User: My starting design is a 77-residue minibinder against a DUF3224 domain-containing protein from a Chloroflexota bacterium.

Target: MLGEMIGEFHGKSTGMRVLPGDDYRYVKIEISYMSQGTLLGEPAQDMGTLETFERLPGQTYGSGQGMLFGAGGGVIYNQHGIGTMSGEGMSSHVMFSAACQAPTDGPLARLNSILIVGEQDIDAEGNITTRLYEWK

Starting design: MSLLLFRVLLMNAKKYNKGEGTPEERADRLRQIKRAVAASASGDAAREMVRRVRRMVPNPKPEVLQAMEEGLEVAES

Computed backbone of the complex, before any changes:
């Protein structure tokens, strides 16, 4: 079940690149992104990179890494998710999970002991809204 | 038609058309435009993708059009 919302971010993709393939089953795309928002009530910046591919028509699988920067220190995370692409432009909805490596003390330390799940809505223009929850 | 490749093409075409980025970043956008079109499963899929992007990117710069054509040549070969 989803816990409380613990973060909200707004951002954009900053790059999309076709990766050189050594797995001929899928065309892999590198997506870079940046966003800003709050995590556990603290202002934070988020940046990361995903590898993604279209595993079913209109549906992507993606995995990647990112970093959060804020007053509570730096956080590194890994994420995995699925996205459903719809409509025109960049419109999509993404569901994902993330595991964090955060400072061992201070306001972000409990991130080391939880799994984050999240939802992203991307509008046709590519504006991303991300909501983060604690999985309980 | 791959919606993911369409989005690669669309994003890079829009950003190039706006003139965003350093000269190196702009050159990479043209490469990604060509690669996205070339990676299509068929020539028909590639042409459909190009047609849709051309509707959504007004007055594409000549370099964008050239990169798309180069990708089509690969996709149709």
């Amino acid at each position: 079940m989803l816990g409380e919302m613990i973060g909200e971010f707004h951002g954009k993709s900053t790059g999309m690149r076709v990766l050189p393939g050594d797995d001929y089953r899928y065309v892999k795309i590198e997506i870079s992104y940046m966003s800003q928002g709050t995590l556990l009530g603290e202002p934070a910046q988020d940046m990361g990179t995903l590898e993604t591919f279209e595993r079913l028509p209109g549906q992507t699988y993606g995995s990647g890494q990112g970093m959060l920067f804020g007053a509570g220190g730096g956080v590194i995370y890994n994420q995995h998710g699925i996205g459903t692409m719809s409509g025109e432009g960049m419109s999509s909805h993404v569901m994902f999970s993330a595991a964090c490596q955060a400072p061992t003390d201070g306001p972000l330390a409990r991130l080391n002991s939880i799994l984050i799940v999240g939802e992203q809505d991307i509008d046709a223009e590519g504006n991303i809204t991300t909501r983060l929850y604690e999985w309980k | 038609m791959s919606l993911l490749l369409f989005r690669v093409l669309l994003m890079n075409a829009k950003k190039y058309n706006k003139g965003e980025g350093t000269p190196e970043e702009r050159a990479d956008r043209l490469r990604q435009i060509k690669r996205a079109v070339a990676a299509s499963a068929s020539g028909d899929a590639a042409r459909e993708m190009v047609r849709r992007v051309r509707r959504m990117v007004p007055n594409p710069k000549p370099e964008v059009l050239q990169a798309m054509e180069e990708g089509l040549e690969v996709a149709e070969s």

How does it sit on the target?

Expert: Helix 1 lies across the target's strands, with binder Leu4, Val8 and Met11 covering a patch that includes target Met16, Ile29, Met85 and Met90. Helix 2 meets target Arg17, Val18 and Val27, with a salt bridge from binder Asp28 to that arginine. All structures and outcomes here are a model's predictions, unverified by measurement.

User: Binder Leu4, in helix 1, nestles against target Ile29, Phe53, Glu54, Thr60 and Met85. Would Leu4Phe be a step backward?

Expert: Yes, predicted binding worsens sharply. The model cannot place this mutant reliably, perhaps because a rigid ring overfills the space that leucine occupies.

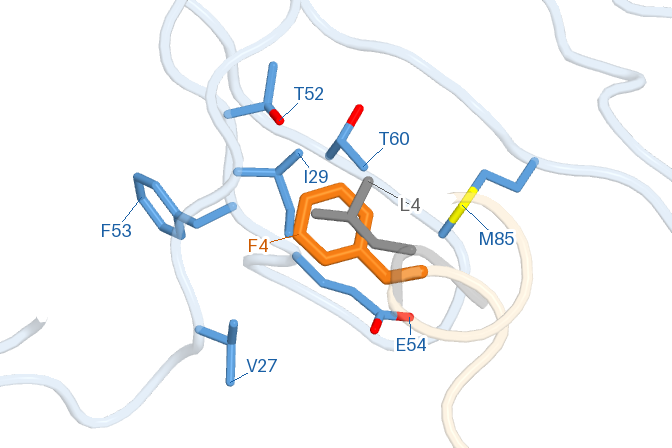
Leu4Phe, with the old side chain gray, the new one orange, and target residues including Ile29, Phe53 and Met85 blue. Each close-up shows one of several predicted models, with close polar atoms joined by dashes; the description keeps to bonds found in a majority of the models.

User: Next door, Leu3 touches target Met85 and makes a backbone hydrogen bond to target Glu54. Gain, loss or no change from Leu3Gln?

Expert: A predicted gain, making this the running best. Glutamine keeps both contacts, and binder Lys14 gains a salt bridge to target Glu125. A polar side chain may suit a partly exposed position, though the local contacts do not explain the improvement.

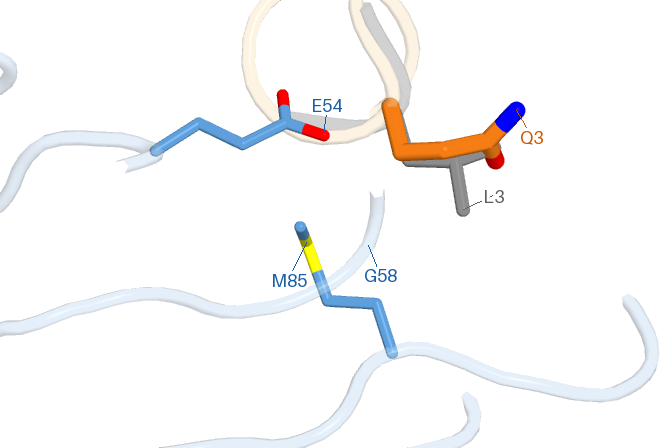
Leu3Gln beside target Glu54, Gly58 and Met85.

User: Imagine the running best with only Leu4Tyr added, replacing a leucine that now also touches target Thr52. How would affinity compare?

Expert: Predicted affinity is far lower. Tyrosine keeps leucine's partners, reaches target Met16 and hydrogen-bonds to Thr52, but binder Ala39 loses target Val27. The larger ring may shift the binder's seating at a cost that the extra contacts cannot repay.

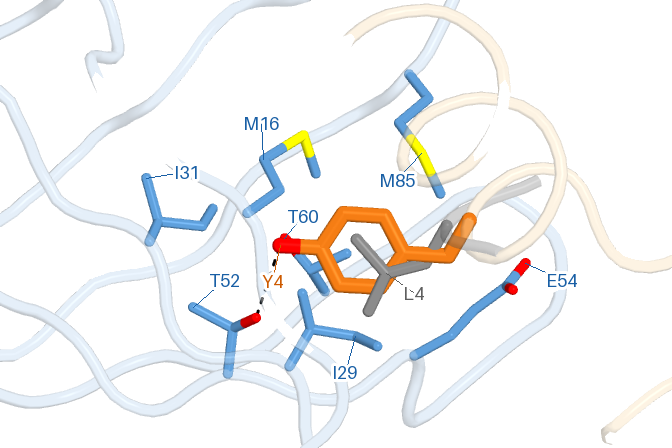
Leu4Tyr among target Met16, Ile29, Thr52 and Met85.

User: Leu5, in helix 1, only grazes target Val27 and Ile29. Is Leu5Asp a gain or a loss, in your view?

Expert: Seemingly a large loss, with no dependable binding arrangement predicted. A charge beside those hydrophobic residues is probably costly, and aspartate is also a poor helix former.

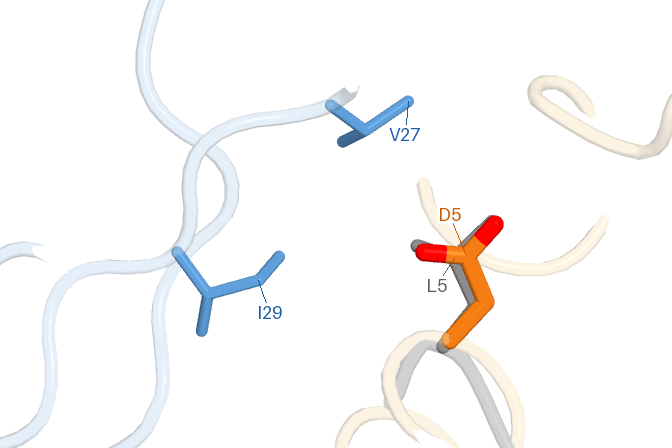
Leu5Asp near target Val27 and Ile29.

User: Arg29, in helix 2, just brushes target Thr14. Would Arg29His set the binder back?

Expert: No, the prediction is more like standing still, and Arg29 stays. Histidine makes no lasting target contact. Elsewhere, binder Arg7 gains target Met16, binder Met11 trades target Met90 for Ser13, and the Lys14 salt bridge disappears. Position 29 seems peripheral.

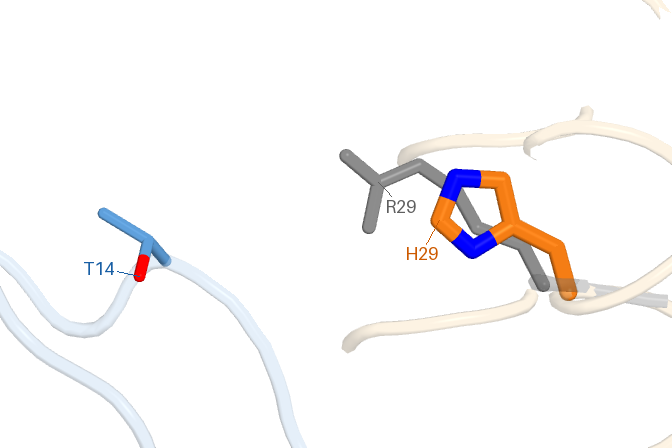
Arg29His near target Thr14.

User: Gln32, in helix 2, rests on target Arg17 and hydrogen-bonds to the backbone of target Val18. Gain, loss or no change from Gln32Tyr?

Expert: A large predicted loss, leaving the binder's placement uncertain. Tyrosine probably cannot reproduce the amide's hydrogen bond to the strand, and its ring may crowd the site.

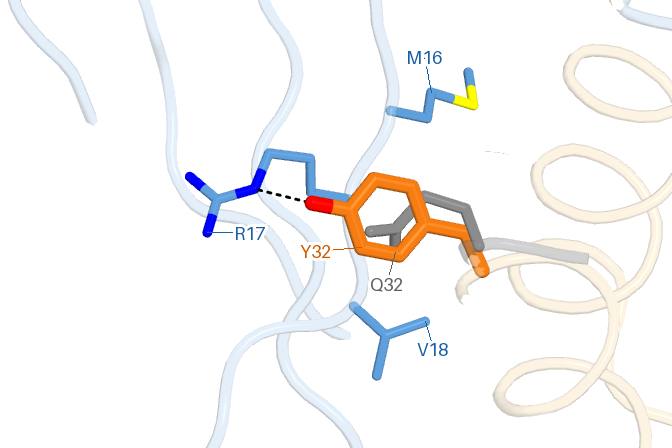
Gln32Tyr beside target Met16, Arg17 and Val18.

User: Val8, in helix 1, sits against target Met16 and Ile29. How would a mutant differing only by Val8Tyr compare in affinity?

Expert: Its computed affinity is much lower, and no convincing complex emerges. Small valine likely lets the helix lie close to the sheet, where tyrosine would prop it away.

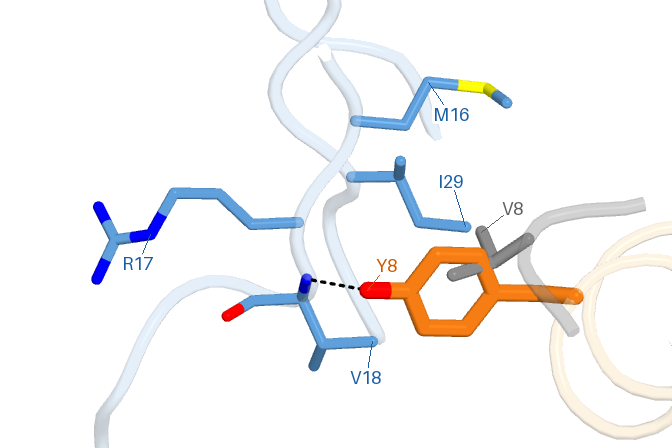
Val8Tyr with target Met16, Arg17, Val18 and Ile29.

User: Arg35, in helix 2, touches target Val18 but lies near the positive charge of target Arg17. Do you see Arg35Leu as a gain or a loss?

Expert: A loss, by the prediction. Leucine keeps the Val18 contact and removes the like-charge pairing, but binder Ala39 parts from target Val27. Arginine apparently contributes more than any repulsion costs.

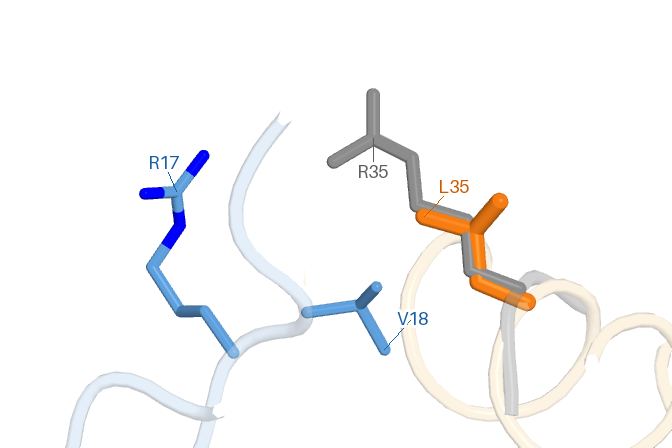
Arg35Leu beside target Arg17 and Val18.

User: Would Arg35Glu, reversing that charge near target Arg17, be a step backward?

Expert: Yes, modelled binding worsens. Glutamate touches target Val18 but forms no salt bridge with Arg17. Binder Phe6 and Met56 gain target Gly89 and binder Arg7 gains target Met16, while binder Met11 loses target Met90. These shifts give no clear cause, but a nearby opposite charge does not guarantee pairing.

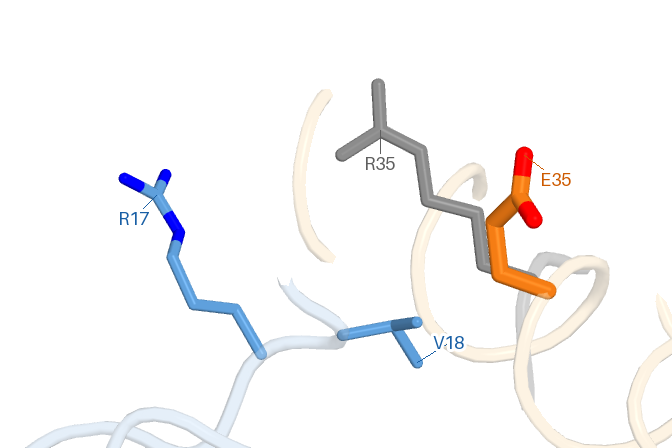
Arg35Glu beside target Arg17 and Val18.

User: Binder Gln3 touches target Met85, with a backbone hydrogen bond to target Glu54. Gain, loss or no change from Gln3Glu?

Expert: Essentially no predicted change, so Gln3 stays. Both contacts persist, probably because glutamate has a similar shape and the backbone bond needs no particular side chain.

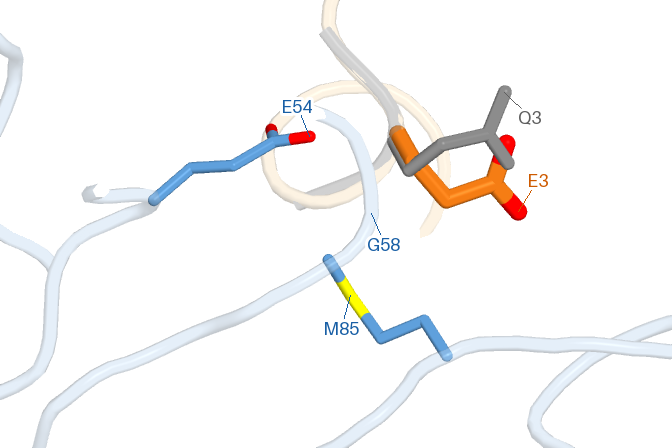
Gln3Glu beside target Glu54, Gly58 and Met85.

User: Met11, in helix 1, lies on target Gly15, Met16 and Met90. Imagine the running best with Met11Phe alone. How would affinity compare?

Expert: Predicted affinity is higher, and this becomes the running best. Phenylalanine keeps those partners and adds target Ser13 and Thr14, although binder Lys14 loses its salt bridge. Since Gly15 has no side chain, the strand plausibly offers a flat shelf for the ring.

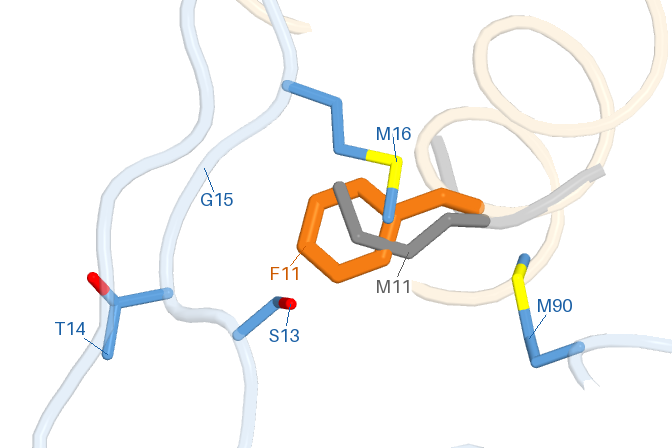
Met11Phe with target Ser13, Thr14, Gly15, Met16 and Met90.

User: Binder Arg35 now contacts only target Val18. Would you call Arg35Met a gain or a loss?

Expert: Seemingly a loss in computed binding. Methionine still meets Val18, but binder Val8 loses target Met16 and binder Ala39 loses target Val27. As leucine and glutamate also fall short, arginine may help seat helix 2 in a way its direct contacts do not reveal.

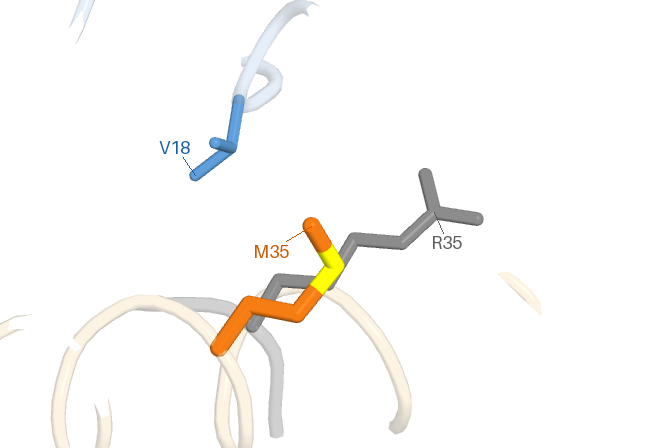
Arg35Met beside target Val18.

User: Binder Leu4 is surrounded by target Ile29, Thr52, Phe53, Glu54, Thr60 and Met85. Would Leu4Met be a step backward?

Expert: Yes, binding is expected to weaken. Methionine keeps the backbone hydrogen bond to Glu54 but no longer presses against Thr52, Phe53 or Glu54, and binder Ala39 loses target Val27. Together with the aromatic mutants, this suggests a pocket that fits leucine's size and branching.

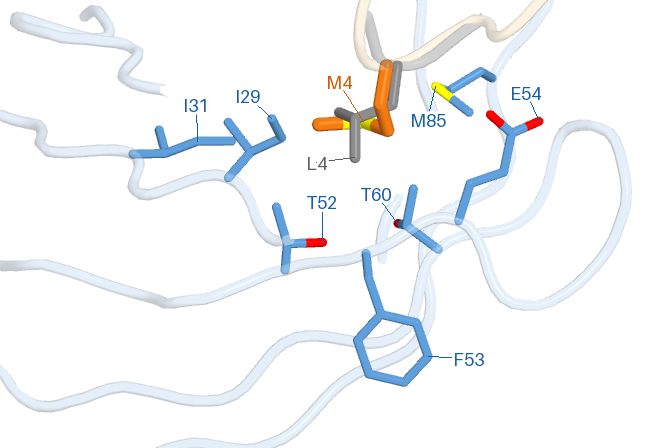
Leu4Met among target Ile29, Thr52, Phe53, Glu54 and Met85.

User: Ala45, in helix 3, has no consistent contact with the target. Gain, loss or no change from Ala45Asp?

Expert: No real change is predicted, and the edit is not kept. Aspartate does not engage the target either, so solvent presumably accommodates its charge.

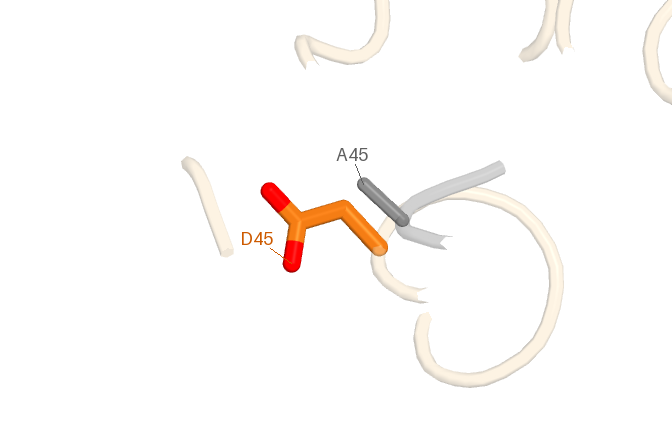
Ala45Asp, with no target residue close enough to draw.

User: Asn12, in helix 1, hydrogen-bonds to the backbone of target Met16. With Asn12Phe as the only difference, how would affinity compare?

Expert: Modelled affinity is far lower. The ring leans on Met16, but the hydrogen bond is gone. Binder Gln3 loses target Met85, binder Arg7 shifts from target Met90 toward Ser86 and Gly87, and binder Leu5 gains target Val27. Asparagine's bond probably helps hold the helix in register.

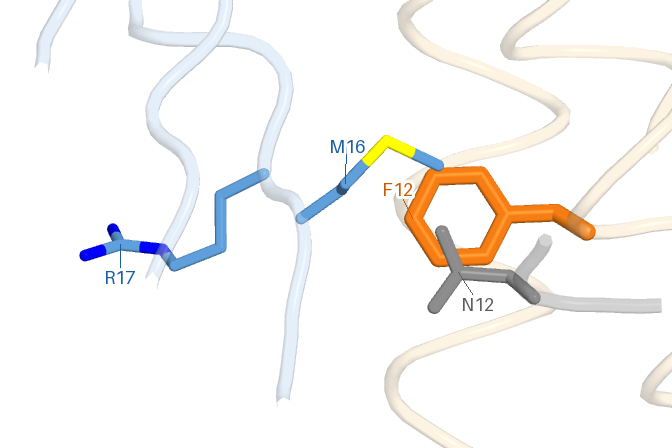
Asn12Phe beside target Met16 and Arg17.

User: Arg7, in helix 1, touches target Met85 and Met90, and hydrogen-bonds to target Ser92 and the backbones of Gly89, Met90 and Ser91. Is Arg7Ile a gain or a loss, in your view?

Expert: A gain, the model suggests, and the edit joins the running best. Isoleucine gives up those hydrogen bonds but keeps both methionines and adds target Met16, while binder Phe6 and Met56 reach target Gly89. A compact hydrophobic group likely suits this methionine cluster, where arginine's bonds may not repay the cost of shedding water.

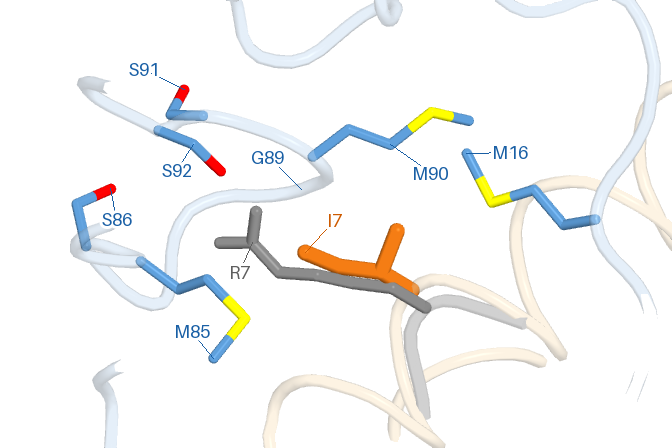
Arg7Ile among target Met16, Met85, Gly89, Met90 and Ser92.

User: Ala36, in helix 2, makes only glancing contact with target Val18. Would Ala36Lys be a step backward?

Expert: Yes, predicted binding worsens greatly, and the mutant has no trustworthy placement. There is probably too little room for lysine, whose charge could also repel target Arg17.

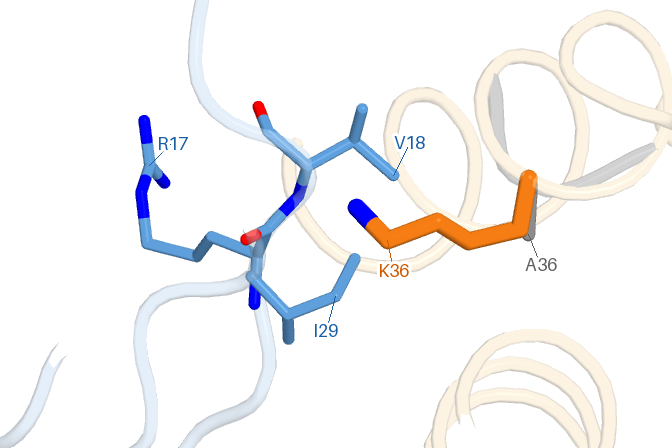
Ala36Lys laid onto the earlier design's pose, with target Arg17, Val18 and Ile29.

User: Which design comes out best overall?

Expert: The one carrying Leu3Gln, Met11Phe and Arg7Ile: MSQLLFIVLLFNAKKYNKGEGTPEERADRLRQIKRAVAASASGDAAREMVRRVRRMVPNPKPEVLQAMEEGLEVAES

It is predicted to bind far better than the start, with a confidently modelled interface.

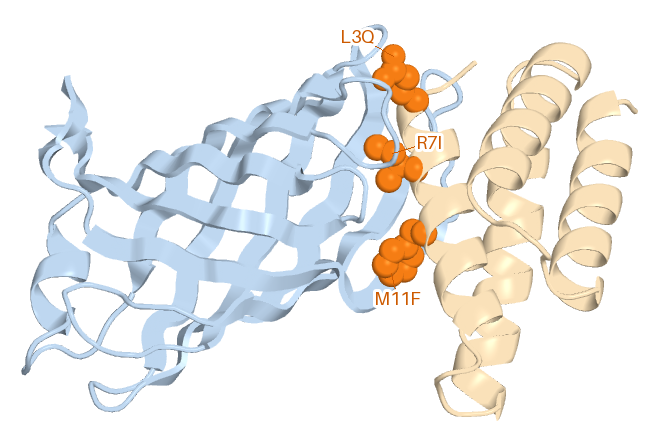
The whole final complex, target pale blue and binder pale orange, with the side chains from Leu3Gln, Arg7Ile and Met11Phe as orange spheres.

User: What does this target want from a binder?

Expert: The predictions favor a closely fitted hydrophobic face on helix 1. That means leucine at 4 in the pocket around target Ile29 and Phe53, isoleucine at 7 against the target's methionines, small valine at 8, and phenylalanine at 11 over target Gly15. Position 3 accepts either glutamine or glutamate.

They also favor keeping the binder's amides, Asn12 and Gln32, which hydrogen-bond to the target backbone at Met16 and Val18, and keeping arginine at 35. Binder Asp28 retains its salt bridge to target Arg17, though no mutant tests it.

The edits to avoid, by these predictions, are aromatic rings at binder positions 4, 8, 12 and 32, methionine at 4, aspartate at 5 and lysine at 36. Those last two positions hardly contact the target, yet appear to lie too close to it to accept these charged side chains.